Substitutions in a minibinder against a thioredoxin-like fold protein

The target was a thioredoxin-like fold domain-containing protein from Betaproteobacteria.

Target sequence: MSVLLCGAAQANDSKFDKPLEQALASMKADTPVTLVYFSARDCRWCTYWEQGLFRDSAGQKFMKSVASKQVKMVTVKKQSLSVWHQPDEFPAEVAFVRDARLRDGRITDLKGYPWFSLYVGQTLVADSFEWDKDMLPAIEKVAARKATIK

Starting binder sequence: QRLTKEQVMDVAYEAMRALGFSQSRIRAILRIPPDALDEAGEPEWLQNLPPEEREEVRRGVRELMRKHGLQLPEGVSI

Backbone model:
């Protein structure tokens, strides 16, 4: 048996490593980059990400950052953590997200809030509730690449 | 400014982020209700930290409160 790590790999077999790599290689200057932010009105940690206690929340820092200039953030906010997202919560520019997630049941598969999904064009390249660990690094890679494309 | 018990958890969240804890770990630590205190007035969520990390988190909370002029609510100690 192979060693070591057996792979499990769980480890860091991120199912998004390859899609992200392919998106970075093929994106163009006009390829839209969309960060979909799934939130709920009664979500304590969503309010904290959005507003913080000190006016210097992670969300506010991101919106001031250079990377945010390359990314369109779209909020999909439901009325309560205890109900499902409804189709009318999706603005038109992310109808493709609604259609993909309702068809696959993924709207019901979000593991926690706030949830973030990063799309390059219509390809999902990161999908997590871990802002610092998962989402911000992916966003920064895509934004840096987009800023250099002529 | 005197914090509510919920706001003490927000300060604790930020102190733990500053120490490098993942958000999933912080949320697991902070699953205890904000008003759950022990006999000394300490939040019960401190018990979800290994003992060696408790004092680091207390110091982080105190430093954030000192820096921003914040006070604990009555009956709460950190």
């Amino acid at each position: 048996m192979s060693v070591l790590l057996c792979g499990a790999a769980q480890a860091n077999d991120s199912k998004f490593d390859k899609p992200l790599e392919q998106a970075l290689a093929s994106m163009k200057a006009d390829t839209p980059v969309t960060l979909v932010y799934f939130s709920a009105r009664d979500c304590r940690w969503c309010t904290y990400w959005e507003q913080g206690l000190f006016r210097d929340s992670a969300g506010q820092k991101f919106m001031k950052s250079v990377a945010s200039k390359q990314v369109k953030m779209v909020t999909v906010k439901k009325q309560s953590l205890s109900v499902w997202h409804q189709p009318d919560e999706f603005p038109a520019e992310v109808a493709f997200v609604r259609d993909a997630r309702l068809r696959d049941g993924r709207i019901t598969d979000l593991k926690g809030y706030p949830w973030f999904s990063l799309y390059v064009g219509q390809t999902l390249v990161a999908d997590s509730f871990e802002w610092d660990k998962d989402m911000l690094p992916a966003i920064e890679k895509v934004a840096a690449r987009k800023a250099t494309i002529k | 400014q005197r914090l509510t018990k919920e706001q003490v958890m927000d300060v604790a969240y930020e102190a733990m982020r500053a120490l490098g804890f993942s958000q999933s770990r912080i949320r697991a630590i902070l699953r205890i209700p904000p008003d759950a205190l022990d006999e000394a007035g300490e939040p019960e969520w401190l018990q979800n930290l290994p003992p060696e990390e408790r004092e680091e988190v207390r110091r982080g909370v105190r430093e954030l409160m000192r820096k921003h002029g914040l006070q604990l609510p009555e009956g709460v100690s950190i």

Every structure and binding outcome described here came from prediction, and none from measurement.

The first variant, R27E, was predicted to be weaker than its parent, the starting binder. Arg27, in the binder's second helix, had rested against the target's Trp45 and hydrogen-bonded to the backbone of Tyr113. With glutamate there, the complex could not be modelled reliably. A shorter, acidic side chain may be a poor match for an aromatic ring and a backbone group that had partnered arginine.

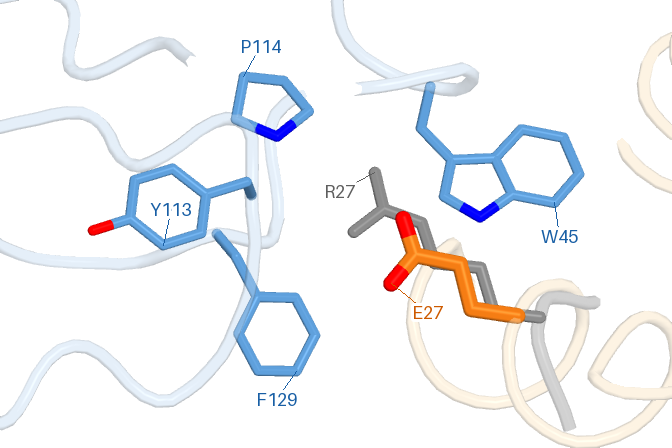
R27E near the target's Trp45, Tyr113, Pro114 and Phe129, with the old side chain in gray, the new one in orange and target residues in blue. Throughout, dashed lines are the polar contacts of just the one model drawn; the description keeps to bonds found in a majority of the models.

With D10F+R27Q, the predicted association improved greatly. In the binder's first helix, Asp10 had formed a salt bridge with the target's Arg44 and touched Tyr48. Phe10 lay against both, and against Trp45 too, while the binder's Glu6 picked up a salt bridge to Arg44. Gln27 kept the Trp45 contact without the bond to Tyr113. A ring plausibly suits this aromatic patch better than a carboxylate, although the two substitutions could not be credited separately. This variant became the parent.

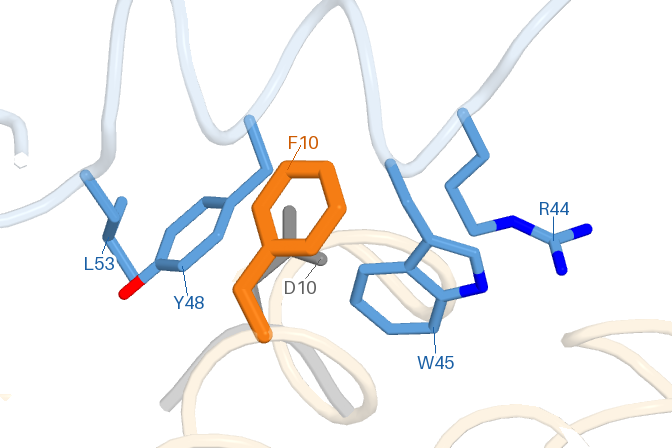
D10F beside the target's Arg44, Trp45, Tyr48 and Leu53.

Carrying R17E, the binder was predicted to bind worse than the parent. Arg17, in the first helix, had made a salt bridge with the target's Asp132. Glutamate put a negative charge beside that same aspartate, probably turning attraction into repulsion. The binder's Glu14 and Gln23 also lost contacts, with the target's Tyr48 and Phe129 respectively. Arg17 was kept.

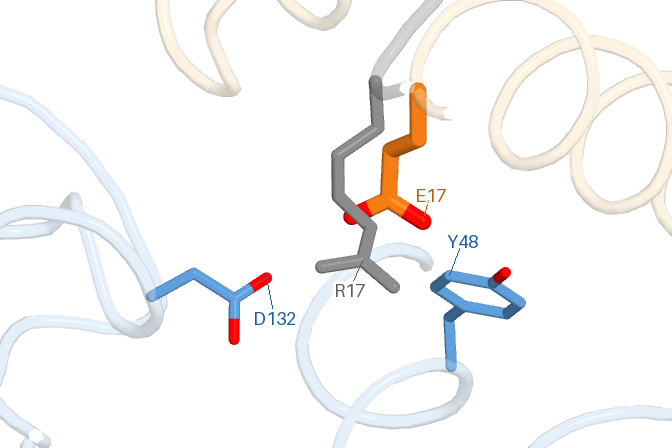
R17E with the target's Tyr48 and Asp132.

Against the parent, H68S was much weaker in the prediction. His68, in the binder's fourth helix, had leaned on the target's Phe54, which the small serine hardly reached. The binder shifted on the target, and its Glu14 also came away from Phe54. Histidine's ring seemed to help enclose this hydrophobic loop residue, and it was retained.

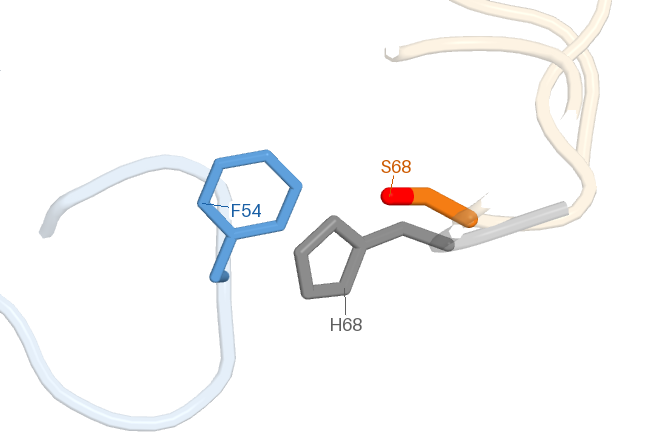
H68S next to the target's Phe54.

With L3V+Q7Y, the modelled association deteriorated sharply. The binder's Leu3, in the N-terminal loop, and Gln7, in the first helix, had both touched the target's Leu53. The variant yielded no dependable complex. Valine may have been too short or tyrosine too bulky, but their effects could not be told apart, and neither was adopted.

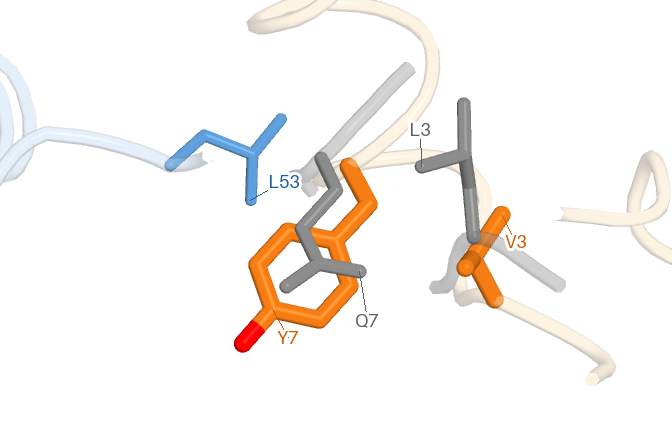
L3V+Q7Y around the target's Leu53.

Carrying V11I, the binder was expected to bind less well than the parent. Val11, in the first helix, had only grazed the target's Leu53 and Phe54. Isoleucine made fuller contact with both, but the binder's Glu14 lost its contact with Phe54. The extra carbon may have crowded out a neighbor, so that filling one gap opened another. Valine stayed.

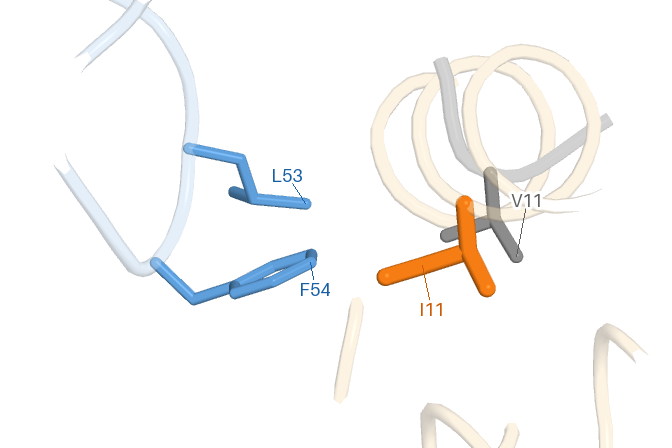
V11I facing the target's Leu53 and Phe54.

Relative to the parent, F10K+Y13K was predicted to be far weaker. The binder's Phe10 and Tyr13, a turn apart in the first helix, had both covered the target's Trp45 and Tyr48, with Phe10 also meeting Arg44. With two lysines, the binder could not be placed with confidence. Flexible, charged chains would replace ring surfaces poorly, and Lys10 might also repel Arg44. The parent was unchanged.

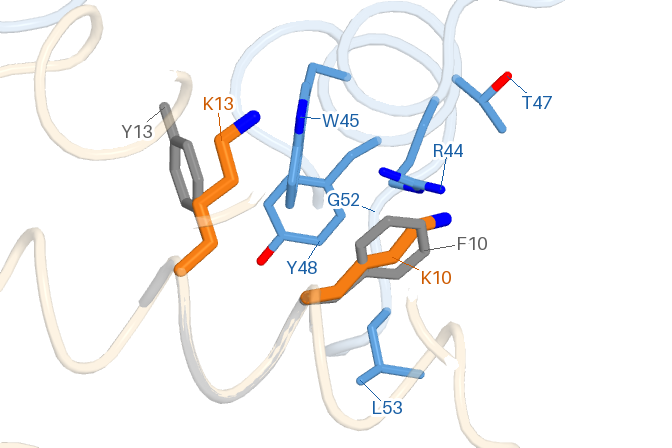
F10K+Y13K laid onto the parent's pose, near the target's Arg44, Trp45, Tyr48 and Leu53.

With E14Q+Q23S, the computed association worsened greatly. Glu14, in the binder's first helix, had hydrogen-bonded to the target's Tyr48 and lain against that ring and Phe54. Gln23, in the second helix, had touched the target's Glu130 and bonded to the backbone of Phe129 and Trp131. No reliable arrangement emerged for the variant. The missing charge at position 14, the shorter reach at 23, or both could have been responsible, and the pair was dropped.

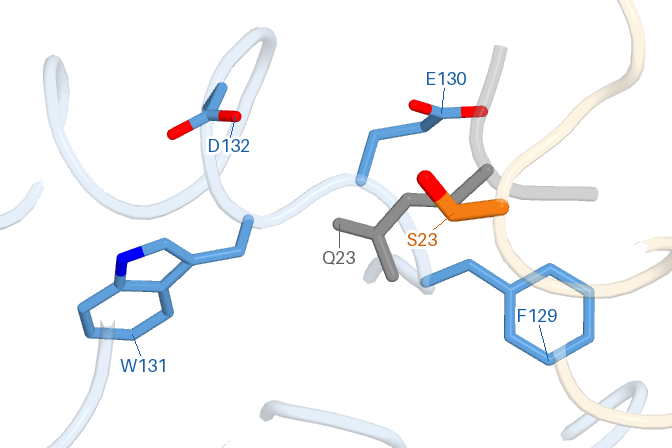
Q23S laid onto the parent's pose, beside the target's Phe129, Glu130, Trp131 and Asp132.

Carrying M9D, the binder was predicted to bind better than the parent. Met9, in the first helix, had simply rested against the target's Arg44. Aspartate formed a salt bridge with it, taking over from the binder's Glu6, and the binder's Val11 and Leu64 gained contact with the target's Phe54. Position 9 may be the better place from which to pair with this arginine. The variant became the new parent.

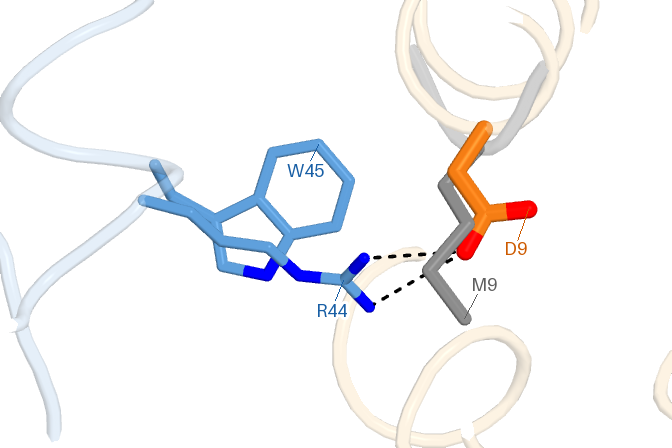
M9D with the target's Arg44 and Trp45.

Compared with this parent, L64W was modelled as much weaker. Leu64, in the binder's fourth helix, had been one of several residues around the target's Phe54. Tryptophan touched both Phe54 and Leu53, but the binder's Val11, Glu14 and His68 all lost their hold on Phe54. One large ring apparently disrupted a pocket that smaller side chains had formed together. Leucine was kept.

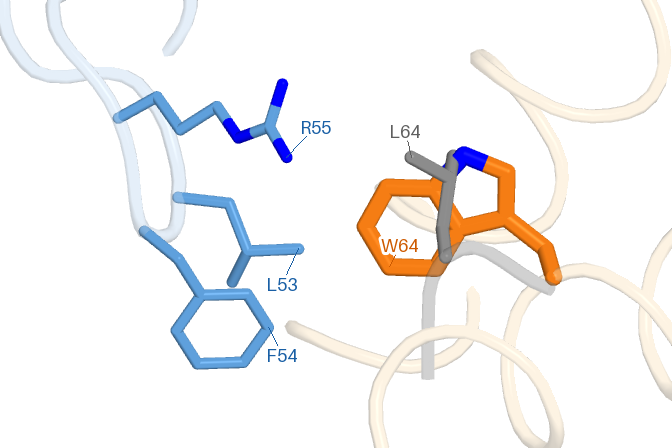
L64W near the target's Leu53, Phe54 and Arg55.

With Q7I, the predicted association declined steeply. Isoleucine touched the target's Leu53, as the binder's Gln7 had, so the local contact did not explain the result. Farther along the first helix, Val11 lost the target's Phe54, Glu14 lost its ring contact with Tyr48 and a salt bridge to Arg55, and Arg17 came close to the like-charged Lys61 of the target. The branched side chain may have altered how the helix sat. Gln7 remained.

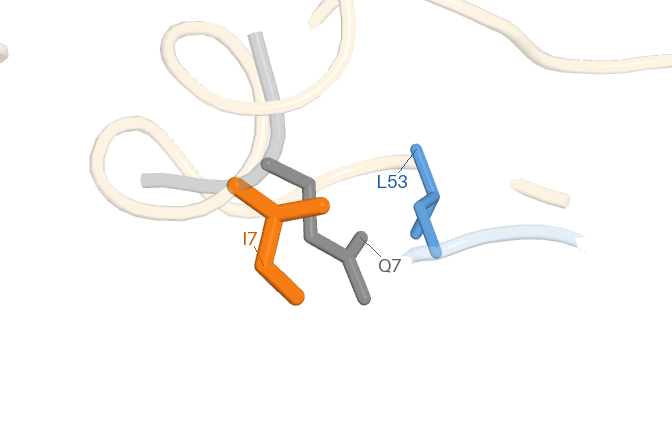
Q7I against the target's Leu53.

Carrying E14T+S22K, the binder was expected to bind far worse than the parent. Its Glu14 had engaged the target's Tyr48, Phe54 and Arg55, whereas Ser22, in the loop before the second helix, had only brushed the target's Glu130. The variant had no trustworthy bound structure. Threonine lacks glutamate's reach and charge, making it the likelier cause, but the lysine could not be ruled out. Both were discarded.

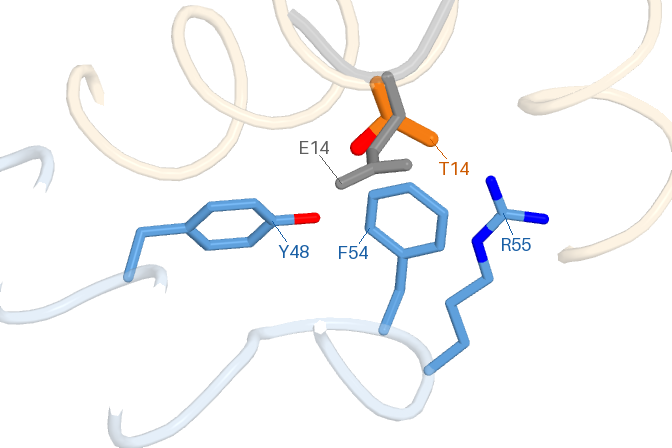
E14T laid onto the parent's pose, with the target's Tyr48, Phe54 and Arg55.

Set against the parent, Y13R+L70V was far weaker by prediction. The binder's Tyr13 had covered the target's Trp45 and Tyr48, and Leu70, in the loop after the fourth helix, had touched the target's Phe54. The way the variant would bind was left uncertain. Trading a ring for a charge and shortening the leucine may have loosened two hydrophobic patches at once. Neither substitution was kept.

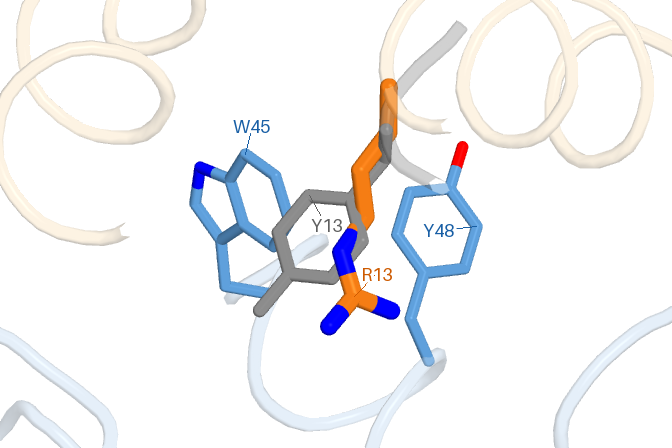
Y13R beside the target's Trp45 and Tyr48.

With F10E+S22H, the modelled association fell off markedly. The binder's Glu10 still touched the target's Trp45, Tyr48 and Leu53, but lost the contact Phe10 had with Arg44, despite its complementary charge. His22 reached the target's Lys133, where serine had skimmed Glu130. The binder's Leu30 lost a backbone hydrogen bond to Arg44, and Leu64 left the target's Phe54. A carboxylate among nonpolar groups was a plausible liability, though histidine's part was unresolved. The parent stood.

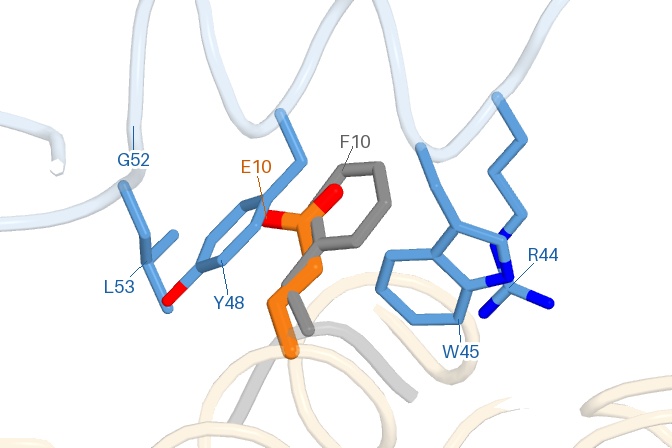
F10E among the target's Arg44, Trp45, Tyr48 and Leu53.

Carrying A18E+Q23E, the binder was predicted to bind better than the parent. Ala18, in the first helix, had made no consistent contact. Glu18 formed a salt bridge with the target's Arg55, against which the binder's Glu14 now also lay. The binder's Glu23 behaved as Gln23 had in this parent, touching the target's Phe129 and Glu130 and hydrogen-bonding to the latter through the backbone. The added charge pair was the likelier source of the gain, though it was not tested alone. This variant became the parent.

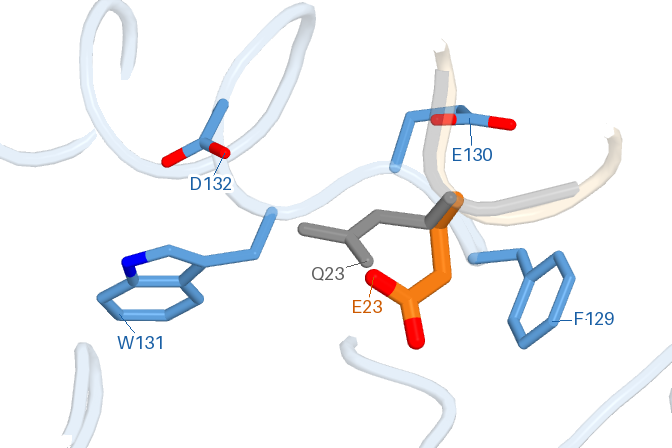
Q23E next to the target's Phe129, Glu130, Trp131 and Asp132.

Versus that parent, F10P+L30Y was computed to be much weaker. The binder's Phe10 had spanned the target's Arg44, Trp45, Tyr48 and Leu53, while Leu30, in the second helix, had touched Trp45 and made a backbone hydrogen bond to Arg44. No convincing complex was obtained. Proline removes the aromatic ring and tends to break helices, and tyrosine may have crowded Trp45, so either could have contributed. The pair was rejected.

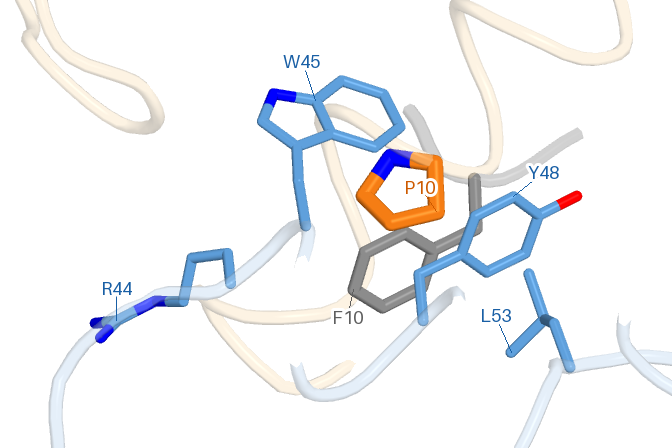
F10P with the target's Arg44, Trp45, Tyr48 and Leu53.

The best design overall carried M9D+D10F+A18E+Q23E+R27Q. It was predicted to bind far better than the starting binder, with a confidently modelled interface.

Final binder sequence: QRLTKEQVDFVAYEAMRELGFSESRIQAILRIPPDALDEAGEPEWLQNLPPEEREEVRRGVRELMRKHGLQLPEGVSI

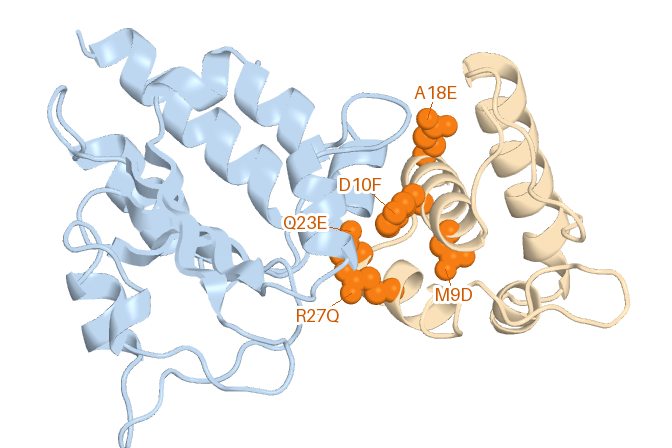
The final complex, with the target in pale blue, the binder in pale orange and the side chains that differ from the start as orange spheres.

Against this target, the predictions favored aromatic rings at binder positions 10 and 13 over the target's Trp45 and Tyr48, with Gln27 and Leu30 also meeting Trp45. The target's Phe54 was best enclosed by the binder's Val11, Glu14, Leu64, His68 and Leu70, with Gln7 beside the target's Leu53. Around these nonpolar patches, the models favored complementary charges: acids at binder position 9 for the target's Arg44 and at 14 and 18 for Arg55, and arginine at 17 for Asp132. Glutamine or glutamate at binder position 23, alongside Ser24, engaged the target's Phe129 and Glu130.

The predictions argued against glutamate at binder positions 17 and 27, isoleucine at 7, extra bulk at 11 or 64, and a small side chain at 68. They also disfavored every variant that gave up Phe10, Tyr13 or Glu14, although each of those carried a second substitution. Added hydrophobic contact was not enough on its own, and the favored designs gained interactions while keeping the fit around the target's Trp45, Tyr48 and Phe54.